Tuning a minibinder against a Sphingorhabdus cupin protein

The starting design was a 74-residue minibinder that set its strands and loops against a largely acidic face of its target, a cupin domain-containing protein from Sphingorhabdus.

Target sequence: MLVRSFQTETAEREEFAPAPDRLVNGNPAGETRNAYESADGRKYFGEWSCSAGAWRVNYSEWEYCRILEGNVRLTNNDGSVVEAGPGGNLVIEPGFEGVWENLTPVRKLYVIDLGEGGSE

Starting design: MRRFARRVLRKVERILAKEKRYRTHFYGRFRVGGITFILRRLHYGPFYLIYRRNGKRYRVKISDLEEFLRRLED

Co-folded model of the target and the binder:
């Protein structure tokens, strides 16, 4: 099918938490609901929720986020800061390293393009 | 352990031995015995191994190695 429809509400729920050595503040934990996966396993669309807290992130991939609930703060390793609240959109470019902070519990939609990845 | 499954596990272990725990997402591909495997992670979640065998597509969480071995034997 060249055109696909999907619903995040019915997608399989999967729990996650950042590894302890990535934590900056709090004890965040959450879940994802991946509603779409491309045939080559590179593109994903889903819904993400996670409790308040902050953890280090390292992106080699592209991600779009639309914040549905809550407030986030992303701090680059160079110290620059971007914040977003409900209705906000973020694009995370490949190469971003820094801290993702949920200032409150957060719910978002995401689109992830894993790109070429690491060849092995 | 069967030779084929052992080869697949060694490839996964080699890939994961690099600094992959710091990557928020991950994607990698490799081949063993004519089968293409995709290893991927989203949002610091679990790693999954994705492959096709006998016309079916499988998605197996790496933490469930026993199920992974059973699926390769089928």
């Amino acid at each position: 099918m060249l055109v696909r429809s999907f619903q995040t509400e019915t997608a399989e729920r999967e729990e996650f938490a950042p590894a302890p050595d990535r934590l900056v503040n709090g004890n965040p934990a959450g879940e994802t609901r991946n509603a779409y996966e491309s045939a080559d396993g590179r593109k994903y669309f889903g819904e993400w929720s996670c409790s308040a807290g902050a953890w280090r992130v390292n992106y080699s991939e592209w991600e779009y986020c639309r914040i549905l609930e809550g407030n986030v703060r992303l701090t680059n390793n160079d110290g620059s800061v971007v914040e977003a609240g409900p209705g906000g959109n973020l694009v995370i470019e490949p190469g971003f390293e820094g801290v993702w902070e949920n200032l409150t519990p957060v719910r978002k939609l995401y689109v992830i393009d894993l790109g070429e990845g690491g060849s092995e | 352990m069967r030779r084929f499954a052992r080869r697949v596990l060694r490839k996964v272990e080699r890939i994961l031995a690099k600094e992959k725990r710091y990557r928020t997402h991950f994607y990698g591909r490799f081949r063993v015995g004519g089968i293409t495997f995709i290893l991927r992670r989203l949002h610091y979640g679990p790693f999954y191994l994705i492959y096709r065998r006998n016309g079916k597509r499988y998605r197996v969480k790496i933490s469930d190695l026993e199920e992974f071995l059973r699926r390769l034997e089928d």

All structures and binding effects here are model predictions, so experiments might show something different.

The binder's Leu42 rested on a hydrophobic patch formed by the target's Tyr44, Ile112 and Leu114. Binder Thr24 and Tyr27 made backbone hydrogen bonds with target Asn58 and Gly118 respectively, the latter in the C-terminal tail. Around them, binder arginines and lysines paired with target glutamates. Each new design was built on the best design so far and compared with it.

The first change, L42M, replaced the binder's loop leucine on that hydrophobic patch. The design ranked worse. It could not be placed reliably on the target, but the patch probably suited branched leucine better than flexible methionine.

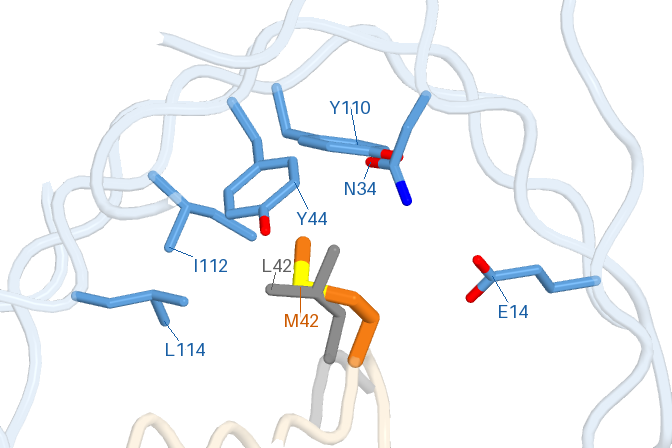
L42M near target Tyr44, Ile112 and Leu114, with the old side chain gray, the new one orange and target residues blue. Dashes in these pictures mark polar contacts in a single prediction; only those that persist from model to model count as bonds in the text.

Y48R altered a tyrosine in the binder's third strand that lay against target Glu14 and hydrogen-bonded to it. Predicted affinity stayed about level, and the change was not kept. Arginine formed a salt bridge with the same glutamate, apparently an even trade.

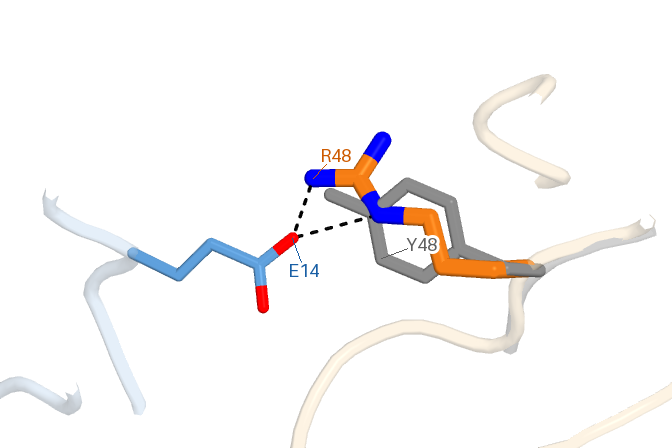
Y48R beside target Glu14.

In Y22E+I38E+L42R+P46R, the outgoing tyrosine had touched target Arg22, the isoleucine had grazed Asp40, the leucine had covered the hydrophobic patch and the proline had met Glu14. Computed binding went down sharply, and no dependable arrangement emerged. Burying a charge in the patch was a plausible cause, though the other changes could have contributed.

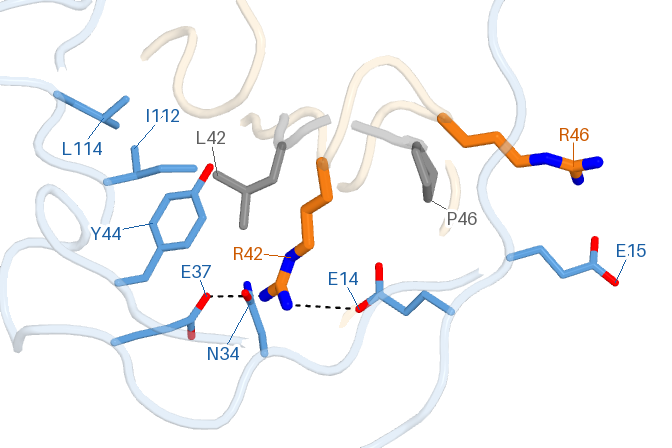
L42R and P46R with target Glu14, Tyr44, Ile112 and Leu114.

T24P put proline in place of the binder's loop threonine, which bonded to the backbone of target Asn58 and leaned on Tyr59. This design ranked far worse, and its position on the target was uncertain. Proline lacks an amide hydrogen and restricts the chain, so it likely disrupted the backbone pairing.

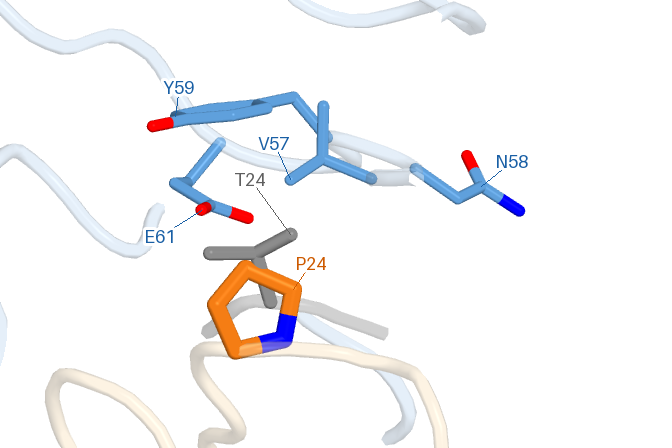
T24P alongside target Val57, Asn58 and Tyr59.

I15Y+T24F+I38N+R40F replaced that threonine again, along with isoleucines that brushed target Glu120 and Asp40, and an arginine that engaged target Glu37 and Tyr44. Predicted affinity decreased greatly. With no trustworthy complex to inspect, crowding at binder position 24 and loss of the arginine's salt bridge remained only possible explanations.

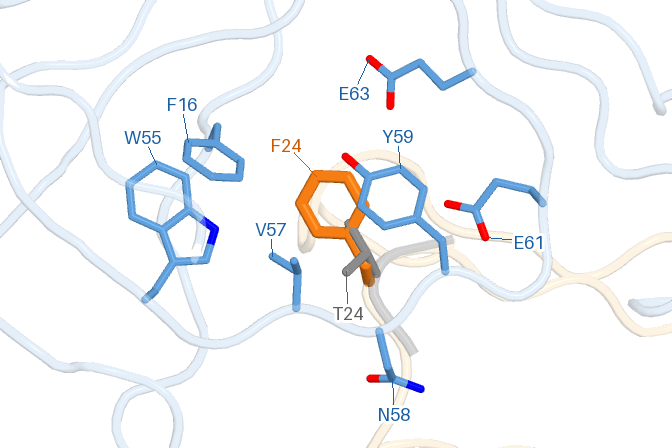
T24F among target Trp55, Val57, Asn58 and Tyr59.

P46K exchanged the binder's loop proline that rested on target Glu14. The ranking hardly moved, so proline stayed. Lysine kept the contact and added a backbone hydrogen bond, but formed no salt bridge there, while binder Arg23 lost its bridge to target Glu61.

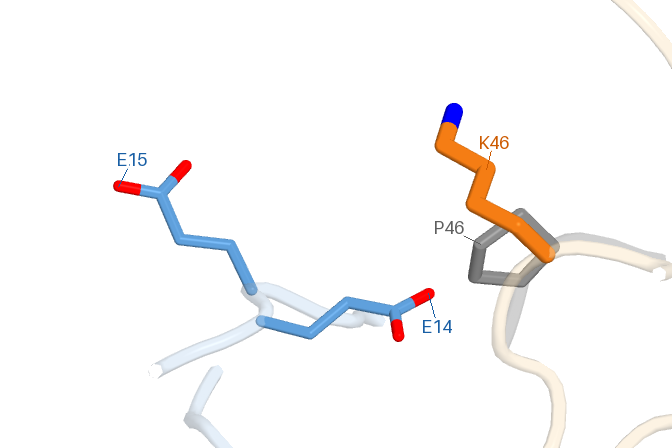
P46K next to target Glu14 and Glu15.

H25S+G28F changed a loop histidine, which touched target Tyr59, Glu61, Ile112 and Leu114 and bonded to Glu63, and a first-strand glycine that scarcely reached target Gly118. Computed binding went up, making this the best design so far. Serine hydrogen-bonded to target Ser60 and Glu61, and phenylalanine lay along the tail from Gly118 to Glu120. Binder Arg29 gained a backbone bond to that tail and binder Lys11 a salt bridge. A less crowded loop, a better-held tail or both may have been responsible.

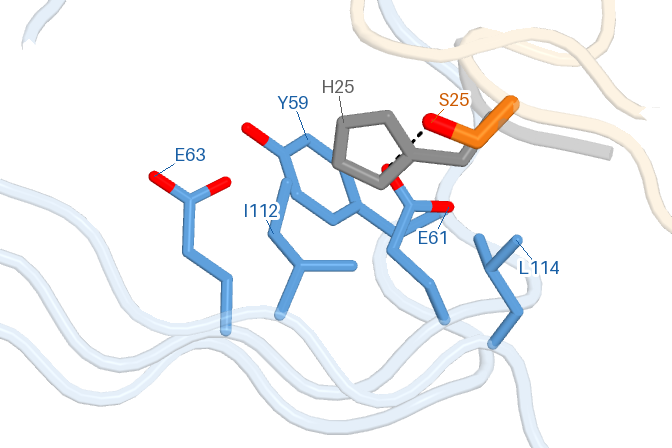
H25S with target Tyr59, Glu61 and Glu63.

S25A+Y27H+R31K+I38S replaced the new serine, the tyrosine that spanned target Asp40, Gly41, Arg42, Leu114 and Gly117, and residues in faint contact with target Glu120 and Asp40. The result ranked worse. Alanine could not keep the hydrogen bond to target Glu61, and histidine bonded to the tail while letting go of target residues 40 to 42. Either loss could have mattered.

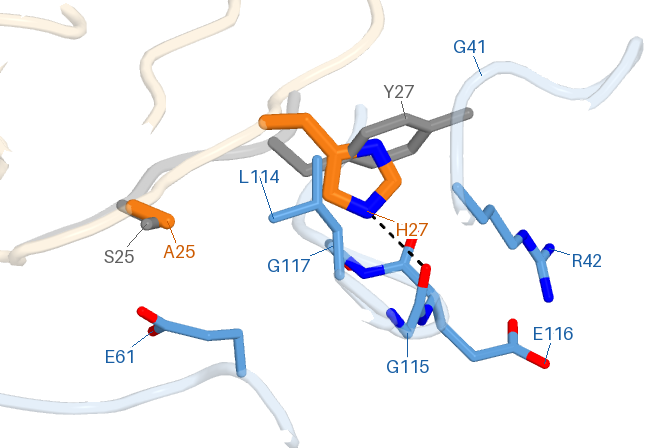
Y27H and S25A near target Arg42, Glu61, Leu114 and Glu116.

Y27L+K61Q changed the same tyrosine and a fourth-strand lysine paired with target Glu14. Predicted affinity decreased. Leucine held on to target Leu114 and the tail but missed residues 40 to 42, and glutamine found no lasting partner. This again suggested a role for tyrosine's reach, though it could not be separated from the lost charge.

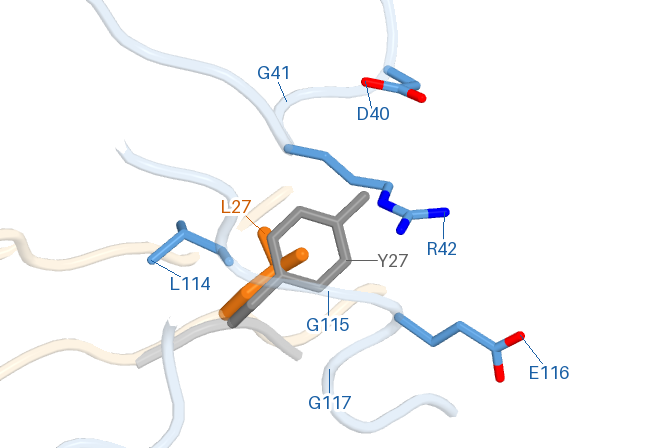
Y27L with target Asp40, Gly41, Arg42 and Leu114.

Next came R29H+I38N+P46R+R59E. Binder Arg29 had paired with the tail's backbone while sitting near the like-charged target Arg42. The isoleucine had skimmed target Asp40, the proline had touched Glu14, and binder Arg59 had bridged target Glu12 and Glu37. Computed binding went down. Histidine preserved the tail pairing, but the new glutamate faced target Glu37, and replacing attraction with repulsion probably outweighed any relief near Arg42.

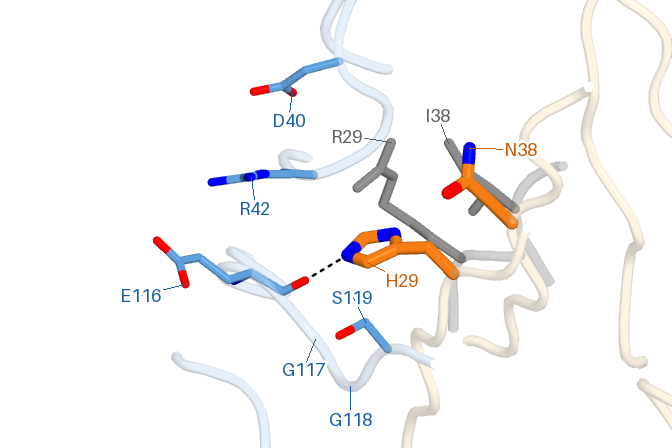
R29H and I38N near target Asp40, Arg42 and Gly118.

Y44M replaced the binder's own Tyr44, a loop residue in contact with target Pro18, Arg22, Trp55 and Arg56. The design ranked about the same and was set aside. Methionine touched only target Arg22, which implied that the ring's broader contacts brought little net benefit.

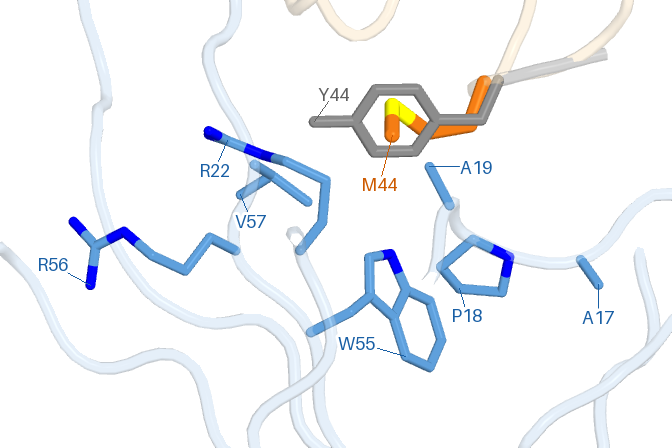
Y44M among target Pro18, Arg22 and Trp55.

F28H+R57N altered the binder's phenylalanine on the tail and a fourth-strand arginine that bridged target Glu37 and bonded to the backbone of Ser38 and Ala39. A decrease in predicted affinity followed. Histidine no longer reached target Glu120, asparagine made no persistent contact, and binder Arg59 also parted from target Glu37. Both thinner packing and weaker charge pairing could have played a part.

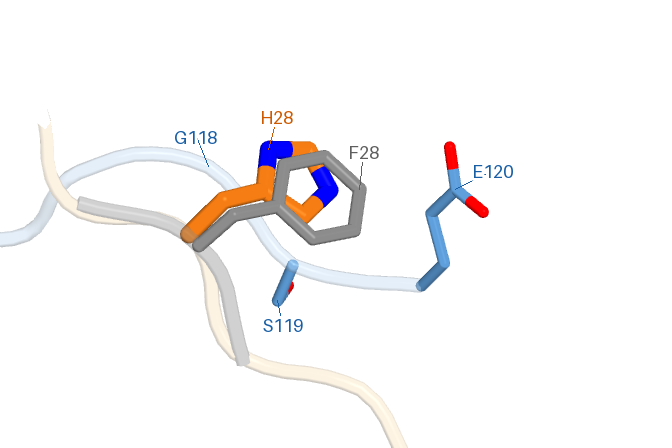
F28H along target Gly118, Ser119 and Glu120.

R29Y+H43N changed the tail-pairing arginine and a loop histidine that nestled against target Trp48, Tyr110 and Ile112 and bonded to Glu63. This pair ranked worse. Tyrosine maintained the backbone bonds to the tail, whereas asparagine only grazed target Phe16 and Trp48, making the vacated histidine site the likelier cause.

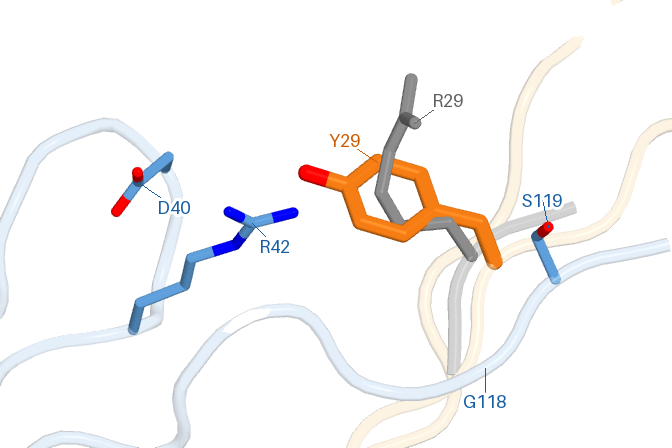
R29Y with target Arg42, Gly118 and Ser119.

S25K lengthened the binder's serine that bonded to target Ser60 and Glu61. Computed binding went down steeply. Lysine formed salt bridges with target Glu61 and Glu63, yet binder Thr24 lost its bonds to target Asn58, and binder Leu42 left target Ile112. The long side chain seemed to win its charge pairs by displacing more valuable neighbours.

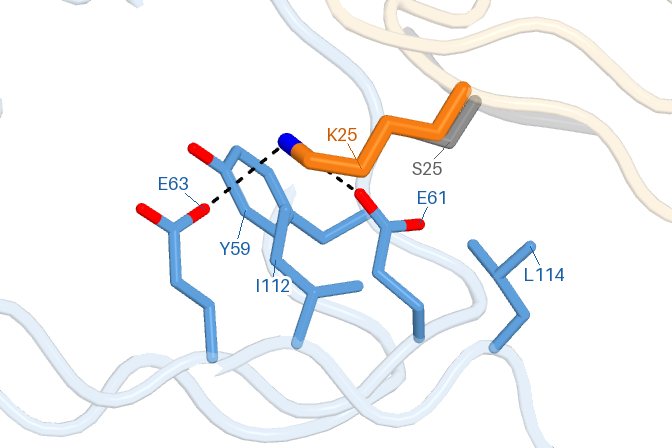
S25K among target Glu61, Glu63, Ile112 and Leu114.

Y44D put aspartate in place of the binder's tyrosine beside target Pro18, Arg22, Trp55 and Arg56. Predicted affinity increased, and the change joined H25S+G28F in the best design so far. Aspartate hydrogen-bonded to target Trp55, and binder Thr24 settled back against target Tyr59. Since methionine had made little difference, the gain probably came from a short, charged acceptor more than from removing the ring.

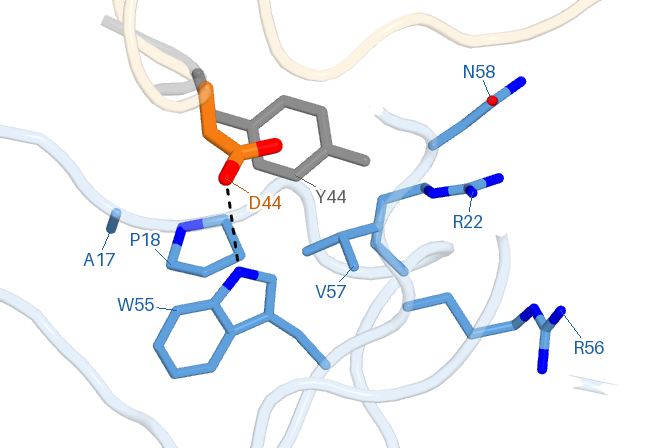
Y44D near target Arg22, Trp55 and Arg56.

R21G+Y22R+F47Y+F68H replaced a loop arginine that just reached target Asn58 and Glu97, a tyrosine that met target Arg22 and Asn58, and phenylalanines in a loop and the second helix with no regular target contact. The design ranked better, and all four changes were carried forward. The binder's new Gly21 and Arg22 made backbone hydrogen bonds to the target's Arg22, and binder Lys61 regained its bridge to target Glu14. Binder Tyr47 and His68 still lacked steady partners. Glycine may have helped the loop turn, but no change was tested alone.

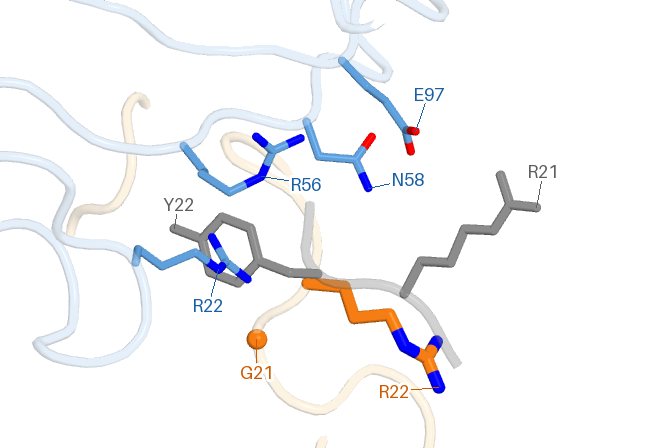
Y22R and R21G with the target's Arg22, Asn58 and Glu97.

Y27W+F28I+P46Q+Y48N changed both binder aromatics along the tail, plus the proline and tyrosine on target Glu14. There was a large decrease in predicted affinity, with no reliable placement of the binder. Contacts therefore could not explain it, although a poorer fit to the tail was one possibility.

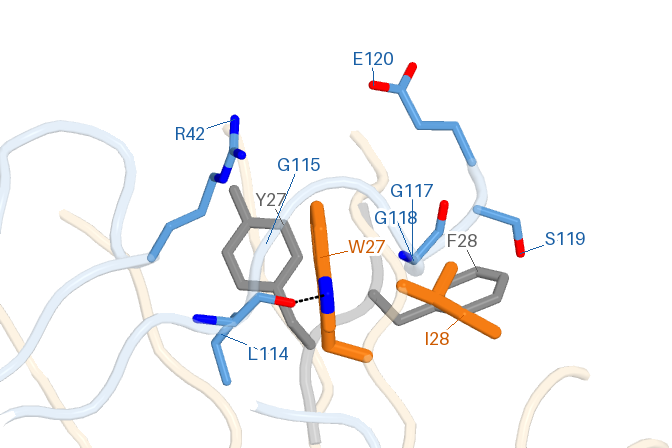
Y27W and F28I near target Arg42, Leu114, Gly118 and Glu120.

R22D+T24D placed acids where the binder's arginine bonded through its backbone to target Arg22 and its threonine met target Asn58 and Tyr59. Computed binding went down. Binder Asp24 kept the backbone pairing and bridged to target Arg22, but binder Gly21 lost its bond to that residue. Binder Leu42 and His43 also slipped off target Ile112 and Trp48 respectively, suggesting that a salt bridge had again come at the expense of packing.

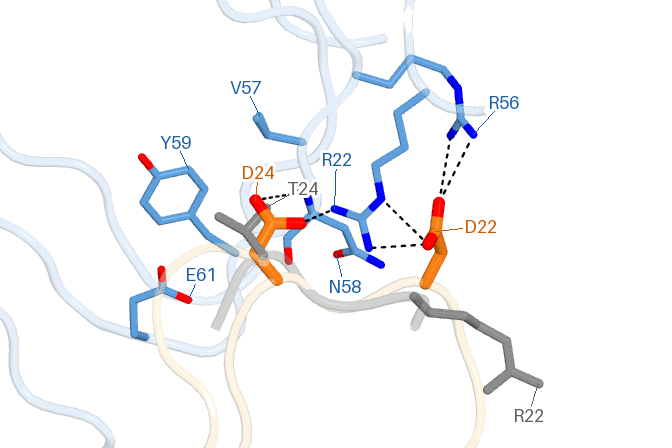
T24D and R22D beside the target's Arg22, Val57 and Asn58.

K18E reversed the charge of a lysine in the binder's first helix that by then had no stable target contact. Predicted affinity was essentially unchanged, and lysine was retained. Glutamate found no partner either, which likely explained the indifference.

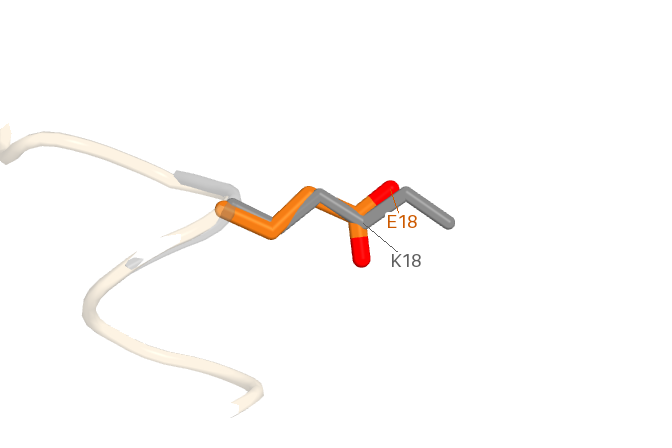
K18E, with no target residue near enough to be drawn.

The best design overall carried R21G+Y22R+H25S+G28F+Y44D+F47Y+F68H. It ranked far better than the starting design, and its interface was predicted with confidence.

Final design: MRRFARRVLRKVERILAKEKGRRTSFYFRFRVGGITFILRRLHDGPYYLIYRRNGKRYRVKISDLEEHLRRLED

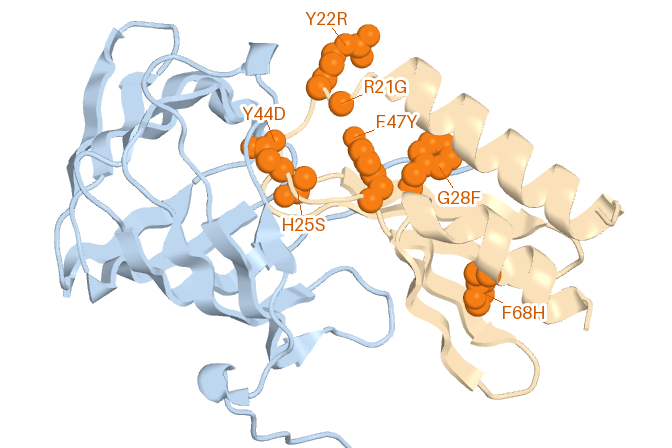
The whole final complex, with the target pale blue, the binder pale orange and side chains that differ from the start as orange spheres.

The predictions favored a binder with Leu42 on the target's hydrophobic patch, His43 against target Trp48, Tyr110 and Glu63, and Thr24 paired with the backbone of target Asn58. They preferred a short acceptor, aspartate, at binder position 44 facing target Trp55. They also favored a small polar residue at binder position 25, Tyr27 and Phe28 along the target's tail, and a loop at 21 and 22 that offered its backbone to target Arg22. Positive residues at binder positions 57, 59 and 61 complemented target Glu37, Glu12 and Glu14. Of these preferences, only those at 24, 25, 42 and 44 had support from single changes, so the rest were less certain.

The predictions argued against proline at binder position 24, lysine at 25 and even the mild swap to methionine at 42, and more tentatively against an acid at 59. Above all, they favored preserving backbone pairing and hydrophobic packing over adding salt bridges that disturbed them.